# Designing a nanobody against a fungal BolA-like protein

The target is a BolA-like protein from fungi. Its site consists of short helical stretches and a loop, mixing charged and hydrophobic side chains.

Target sequence: MRLLSRRAVLLRAAPRPSLPRPSSALQPPEHLNSAEADIFATLSSGLTPTALEVQDISGGCGSMYALSVTSEKFRGLSTVKRHRLVNEVLKGRVEKWHGLQVRCYLPEGK

Starting nanobody: QVQLVESGGGLVQPGRSLRLSCAASGYNLGNAIVAWYRQAPGKQRELVASISPSGSTLYADSVKGRFTISRDNGKNTVYLQMNSLKPEDTAVYYCNVLNSPYWGQGTQVTVSS

Modelled complex:
């Protein structure tokens, strides 16, 4: 009969983790300098990327950066509009830079 | 504790208009990029429109010229005016604060004869 099991299996199981904790909060690489780490944190917060690379390409001067951002938040946007969204997330920082190279992808590589 | 509440969805005929609202509590929407996303049945969620703290707007090509995003900071509310609605606009519409993980519950829009 009456196994508590049917109901108990179902509802006691897990009120909490229904899916694995996504590593949606990427850990910044150890090699990032403080400015790169700030940019990494800003983009991680604003775009919840599944992959993110940040590199000062000005020889450490903090004036030129190369970014590679993979995020579901780009879905529905053309490449130009993805770049505009990244620039809006970086507003207040990007205006001080002399150059920026950005590549924006969806998780499936597009 | 941050909460976002979408409202204004409904069933309308093609060619009609709806205005969606995203009201926030516990967070000042004027300091954030706020976006509307939509998810149609069997499709992935996609960005529809966004508005920045400075008022700069961005639209997906599929809605440009028909939809307008705006913000009323006094009411801490972001709006999506949807004109010339088409059956392809049928979806659940979500509000999102893009600089953080905050999402609304969604509001259903159905465009059908």
């Amino acid at each position: 009969m009456r196994l508590l099991s049917r109901r108990a299996v179902l509802l006691r199981a897990a009120p909490r983790p229904s899916l694995p904790r996504p590593s949606s909060a990427l850990q910044p690489p150890e090699h990032l300098n403080s400015a790169e780490a700030d940019i990494f944190a800003t983009l991680s917060s604003g775009l919840t990327p599944t992959a993110l690379e940040v590199q000062d390409i000005s020889g450490g001067c903090g004036s030129m950066y190369a970014l590679s951002v993979t995020s579901e938040k780009f879905r529905g946007l053309s490449t130009v509009k993805r770049h505009r969204l990244v620039n809006e997330v970086l507003k207040g920082r990007v205006e001080k830079w002399h150059g920026l190279q950005v590549r924006c992808y969806l998780p499936e590589g597009k | 504790q941050v909460q976002l509440v979408e409202s204004g969805g409904g069933l309308v005929q093609p060619g009609r208009s709806l205005r969606l609202s995203c009201a926030a509590s516990g967070y000042n929407l004027g300091n954030a990029i706020v976006a509307w996303y939509r998810q149609a049945p069997g499709k992935q969620r996609e960005l529809v429109a966004s508005i920045s703290p400075s008022g700069s707007t961005l639209y997906a090509d599929s809605v440009k010229g028909r939809f307008t995003i705006s913000r009323d900071n006094g009411k801490n509310t972001v709006y999506l005016q949807m004109n010339s609605l088409k059956p392809e606009d049928t979806a659940v519409y979500y509000c999102n604060v893009l600089n953080s993980p905050y999402w609304g519950q969604g509001t259903q829009v159905t465009v059908s004869s």

Numbering runs sequentially along each chain, without an antibody scheme. Structures are computed, and each mutation's effect is judged from a predicted interface score rather than measured.

Initially, the binder's CDR2 and Ile33 lie along the target helix spanning Lys81 to Val89, and its Asp61 forms a salt bridge with target Lys81. Framework residues Gln44, Glu46 and Leu47 hold target Arg75, while CDR3 reaches target Lys73 and Leu85. Every mutant is made from, and compared with, the best binder so far, called the incumbent.

## CDR3 and CDR2

What does tyrosine in place of Asn99 do? The predicted effect is strongly negative. This CDR3 asparagine only grazes target Ser45 and Gly46, yet the mutant cannot be placed confidently. A ring may be too bulky so near that helix.

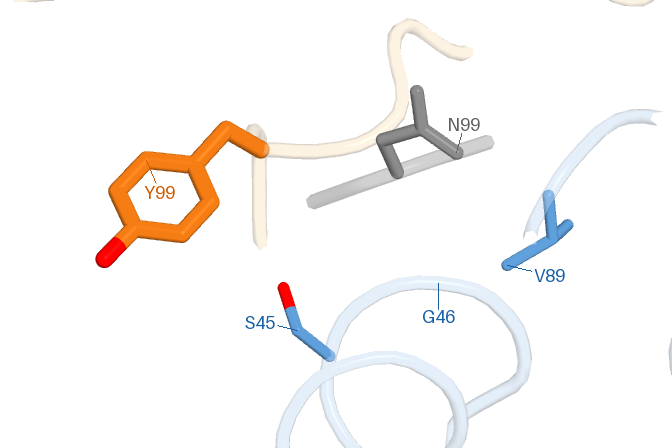
Tyrosine in place of Asn99, overlaid on the earlier pose near target Ser45, Gly46 and Val89, with the old side chain gray, the new orange and the target blue. Throughout, dashed lines are the polar contacts of just the one model drawn; some don't hold up in repeat predictions, and the text doesn't count them.

How do aspartate in place of Thr57, histidine in place of Leu58 and glutamine in place of Leu98 fare together? They come out far behind in the prediction, with no reliable pose. Leu58 rests against target Leu77, Lys81 and Arg84, and Leu98 against target Lys73 and Leu85. Making both polar plausibly weakens this packing, though no single mutation can be blamed.

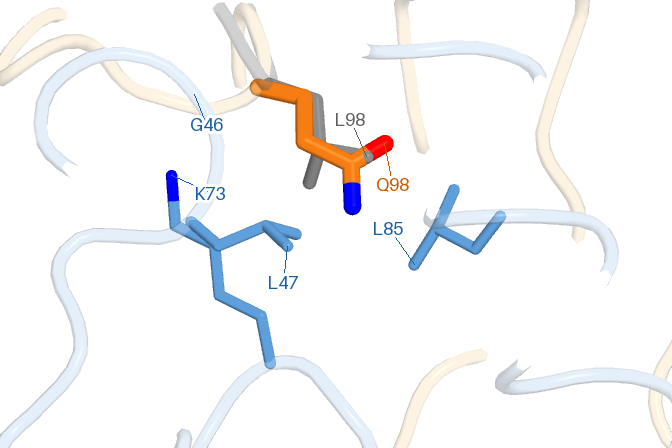
Glutamine in place of Leu98, overlaid near target Lys73 and Leu85.

What about alanine in place of Ser56, valine in place of Leu58 and alanine in place of Leu98? The mutant is far inferior by the score, and its placement is uncertain. Ser56 only brushes target Glu88. The leucines make more substantial contacts, which shorter side chains may fail to reach.

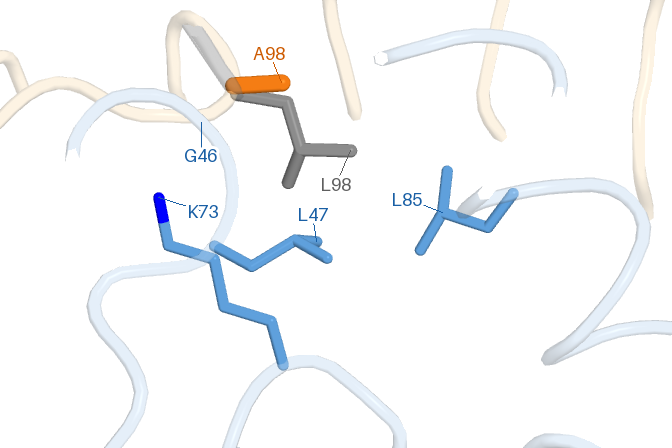
Alanine in place of Leu98, overlaid near target Lys73 and Leu85.

Consider valine in place of Ser50 with tryptophan in place of both Leu58 and Val97: what follows? Predicted affinity is much lower, and no dependable complex emerges. Ser50 just reaches target Leu85, and Val97 target Lys73. All three replacements add bulk, so crowding is a reasonable guess.

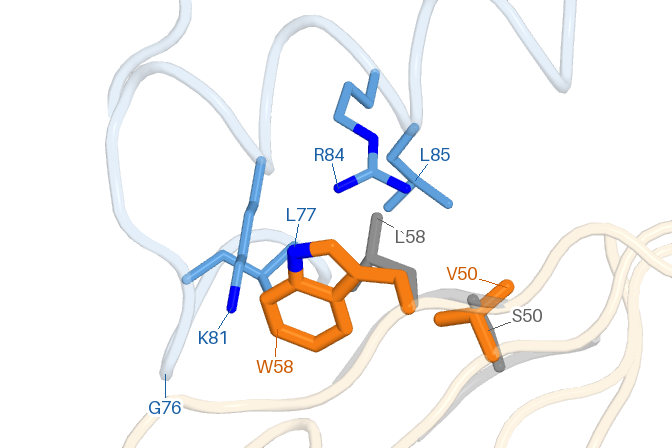
Tryptophan in place of Leu58 and valine in place of Ser50, overlaid near target Leu77, Lys81, Arg84 and Leu85.

How does lysine in place of Asn99 compare? It is predicted to be very damaging, again leaving the pose unresolved. Lysine and tyrosine differ chemically but are both longer than asparagine, suggesting limited room beside target Ser45 and Gly46.

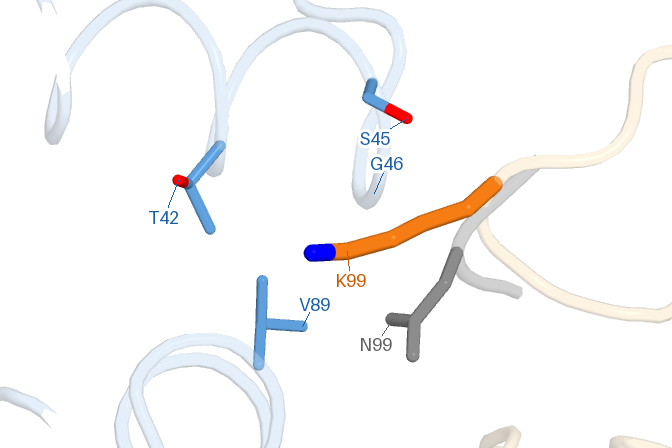
Lysine in place of Asn99, overlaid near target Ser45 and Gly46.

## Along the target's Lys81 helix

What happens with threonine in place of Asn28, alanine in place of Thr57 and isoleucine in place of Leu58? The mutant is superior by the score and becomes the incumbent, carrying all three forward. Position 28 in CDR1 has no stable contact either way, and Ala57 retains the backbone hydrogen bond to target Arg84. Ile58 still lies against target Lys81 and Arg84, whose long stems offer nonpolar surface, but exchanges target Leu77 for Leu85. Elsewhere, binder Asn99 settles against target Gly46, while binder Tyr37 loses its contacts with target Lys73. A better fit on the helix may explain the gain, but no mutation is isolated.

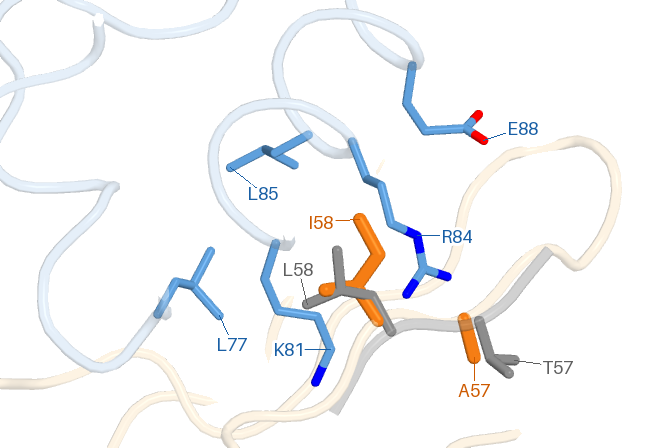
Isoleucine in place of Leu58 and alanine in place of Thr57, near target Lys81, Arg84 and Leu85.

What is the effect of asparagine in place of Ile58? It is strongly negative in the prediction, and no convincing pose remains. Asparagine is not much smaller but is polar, so this single mutation suggests that the patch formed by target Lys81, Arg84 and Leu85 needs a hydrophobic partner.

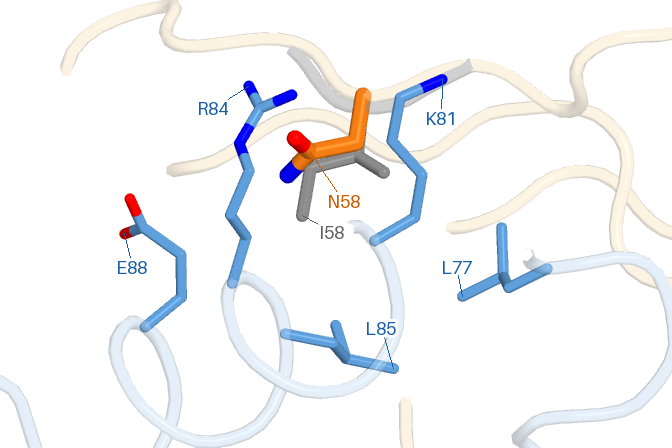
Asparagine in place of Ile58, overlaid near target Lys81, Arg84 and Leu85.

How do alanine in place of Ser54, isoleucine in place of Leu98 and aspartate in place of Ser100 perform? They come out far behind in the prediction. Positions 54 and 100 lose faint contacts with target Lys91 and Lys73, respectively. Ile98 keeps the backbone hydrogen bond to target Lys73 and still touches target Leu85, but gives up leucine's packing against target Leu47 and Lys73. Binder Asn99 also leaves target Gly46. Looser CDR3 packing is a plausible cause, though all three mutations remain suspects.

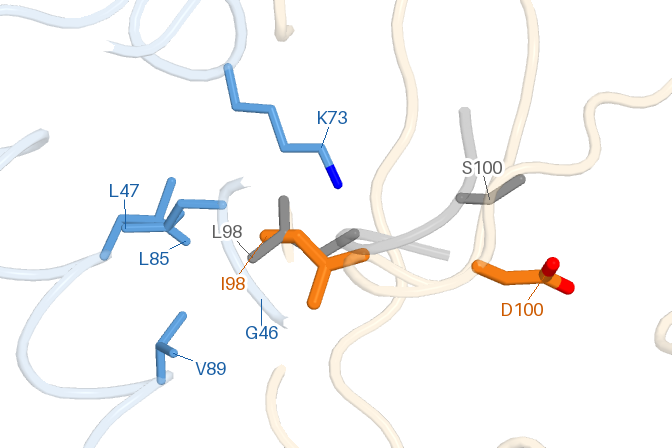
Isoleucine in place of Leu98 and aspartate in place of Ser100, near target Leu47, Lys73 and Leu85.

And phenylalanine in place of Ser52, valine in place of Ala57 and phenylalanine in place of Tyr59? Predicted affinity falls steeply, without a trustworthy pose. Positions 57 and 59 bond to target Arg84 and Lys81 through their backbones, which the new residues could in principle still do. Suspicion falls more naturally on the ring replacing Ser52, which skims target Glu88, but this mutant cannot settle the matter.

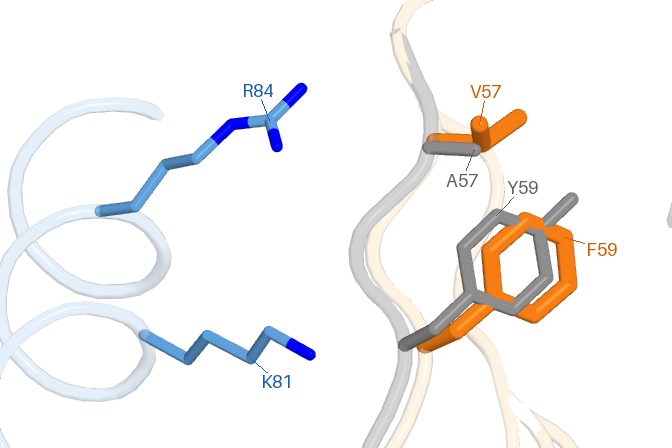
Phenylalanine in place of Tyr59 and valine in place of Ala57, near target Lys81 and Arg84.

What comes of phenylalanine in place of Ser52, alanine in place of Ile58 and isoleucine in place of Leu98? The combination is predicted to be highly damaging and yields no clear pose. It adds bulk beside target Glu88 while shrinking one side chain and reshaping another that both contact target Leu85. Any of these could contribute.

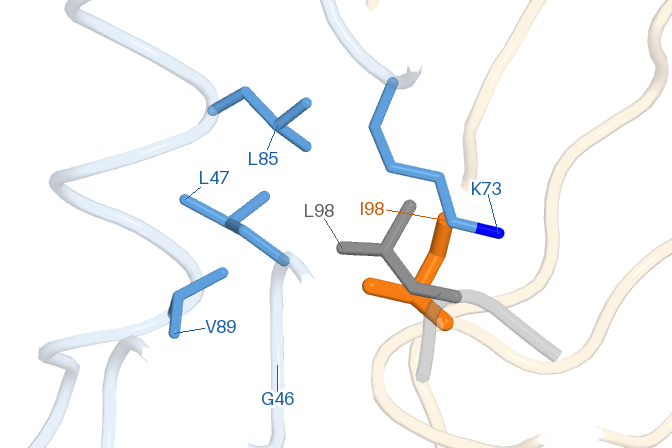
Isoleucine in place of Leu98, overlaid near target Leu47, Lys73 and Leu85.

What does aspartate in place of Ser56 bring? This mutant is inferior by the score. In the incumbent, Ser56 hydrogen-bonds to target Glu88, whereas aspartate puts a negative charge beside that carboxylate. It gains a salt bridge with target Lys91, but binder Asn99 loses its packing against target Gly46. The new ion pair apparently cannot offset the repulsion and lost contacts.

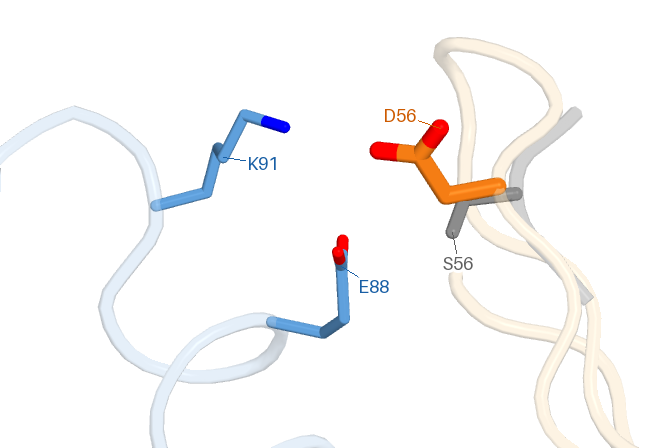
Aspartate in place of Ser56, near target Glu88 and Lys91.

How does histidine in place of Tyr59 fare? It comes out ahead in the prediction and becomes the incumbent. Both residues make the same backbone hydrogen bond to target Lys81, so the contacts do not explain the gain.

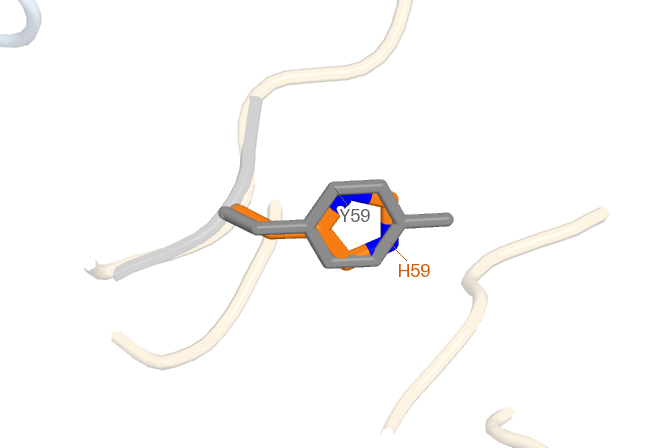
Histidine in place of Tyr59, with no target residue close enough to draw.

What about alanine in place of Ser54, arginine in place of His59 and glycine in place of Val97? Predicted affinity is higher, and all three pass into the new incumbent. Ala54 drops a faint contact with target Lys91, Arg59 preserves the backbone bond to target Lys81, and position 97 has no lasting contact before or after. These contacts do not account for the improvement. Ala54's presence here does suggest that it was not the main problem when combined with Ile98 and Asp100.

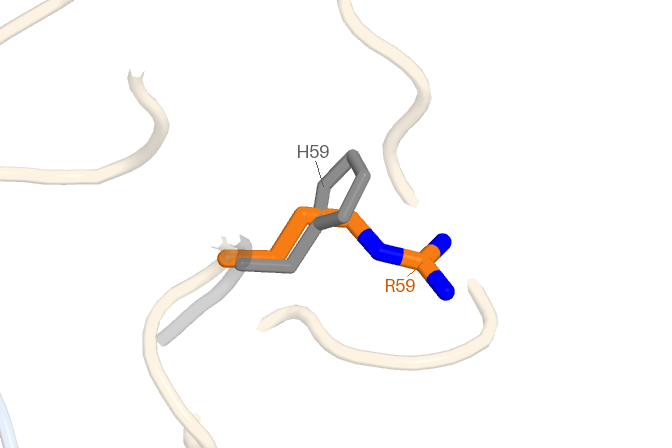
Arginine in place of His59, with no target residue close enough to draw.

## Around the target's Leu85, Glu88 and Val89

What does tyrosine in place of Ser52 do? The predicted effect is severely negative, and the binder has no assured placement. Serine makes only light contact with target Glu88, but that need not mean there is space for a ring. The result fits both earlier mutants containing Phe52.

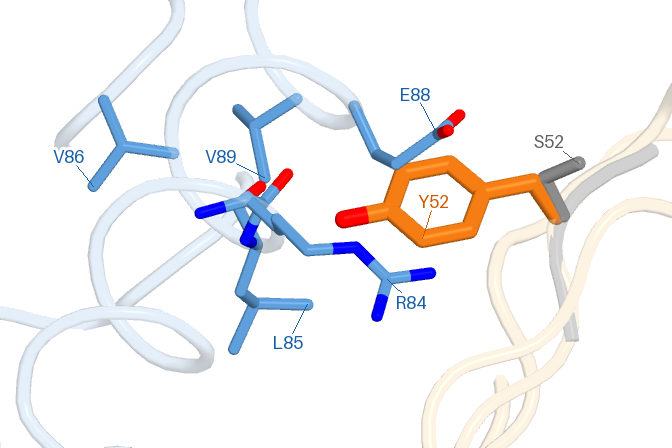
Tyrosine in place of Ser52, overlaid near target Arg84, Leu85 and Glu88.

How does leucine in place of Ile33 compare? It is far inferior by the score. This CDR1 isoleucine nestles against target Glu88 and Val89, whereas leucine contacts target Leu85 and Glu88 and loses Val89. The two are isomers, so shape probably matters here beyond hydrophobicity.

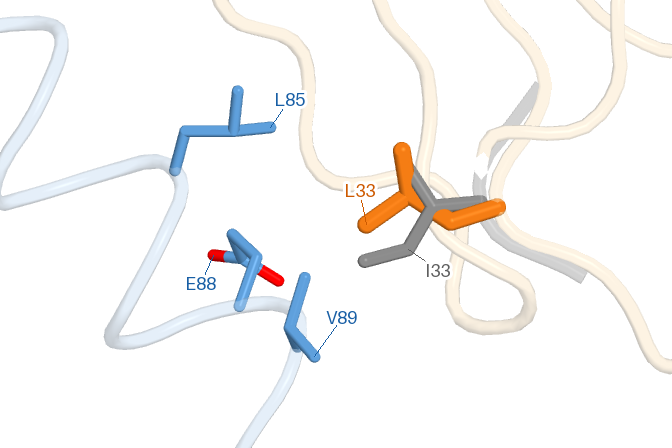
Leucine in place of Ile33, with the old binder overlaid on the new pose, near target Leu85, Glu88 and Val89.

What follows from lysine in place of Arg59, tryptophan in place of Leu98 and tyrosine in place of Asn99? The mutant lands far behind in the prediction, with no credible pose. Arg59 bonds to target Lys81 through its backbone, and Leu98 now fits against target Gly46 and Leu85. Two adjacent rings may crowd CDR3, although Tyr99 was already very damaging alone in an earlier prediction.

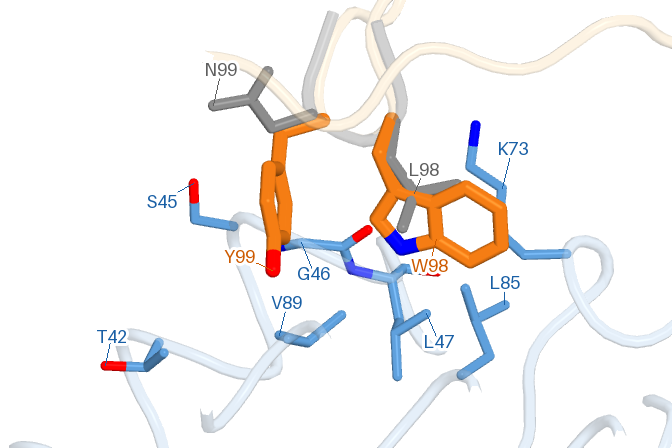
Tryptophan in place of Leu98 and tyrosine in place of Asn99, overlaid near target Ser45, Gly46 and Leu85.

What about valine in place of Ser52? Predicted affinity is much lower, and the pose is again uncertain. Even this modest enlargement beside target Glu88 is costly. Like the aromatic replacements, valine is bigger and less polar than serine, so either property could be responsible.

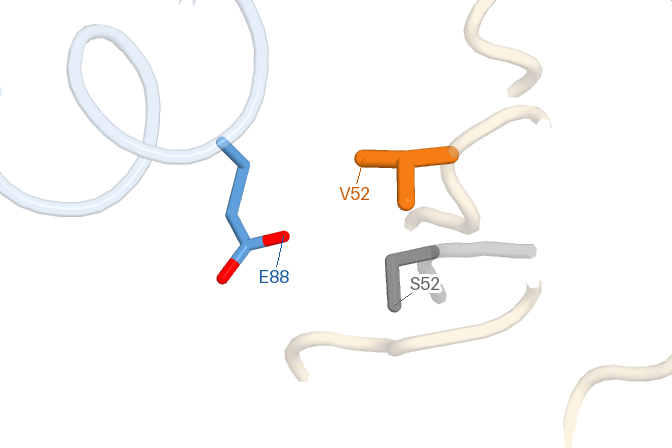
Valine in place of Ser52, near target Glu88.

## What the target wants

The best design carries Thr28, Ala54, Ala57, Ile58, Arg59 and Gly97. It is far superior to the start by the score, with a confidently predicted interface.

Final nanobody: QVQLVESGGGLVQPGRSLRLSCAASGYTLGNAIVAWYRQAPGKQRELVASISPAGSAIRADSVKGRFTISRDNGKNTVYLQMNSLKPEDTAVYYCNGLNSPYWGQGTQVTVSS

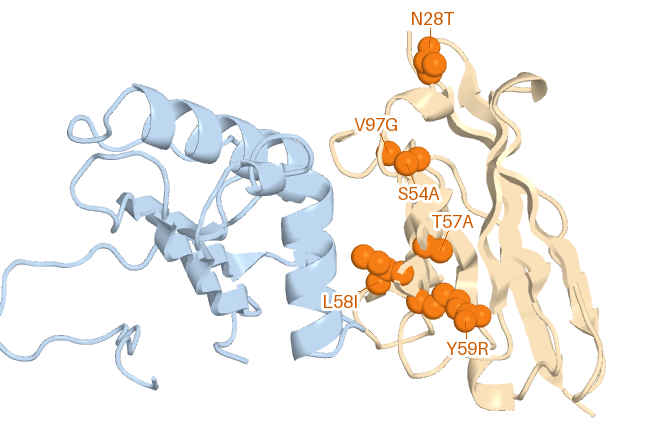
The final complex, with the target pale blue, the binder pale orange and side chains that differ from the start as orange spheres.

The predictions favor aliphatic side chains of particular shapes along the target helix: Ile33 against target Glu88 and Val89, Ile58 against target Lys81, Arg84 and Leu85, and Leu98 against target Gly46 and Leu85. The case for Leu98 is less direct, since it was never mutated alone.

Around this core, the binder's backbone at positions 57, 59 and 98 hydrogen-bonds to target Arg84, Lys81 and Lys73. Alanine suffices at 57, and position 59 accepts tyrosine, histidine or arginine. The framework's hold on target Arg75 and the salt bridge from binder Asp61 to target Lys81 persist, though neither was tested by mutation.

At the margins, the predictions favor small polar residues on the binder: Ser52 and Ser56 near target Glu88, and Asn99 near target Gly46. They disfavor larger side chains at 52 or 99, a negative charge at 56, a polar residue at 58 and leucine at 33.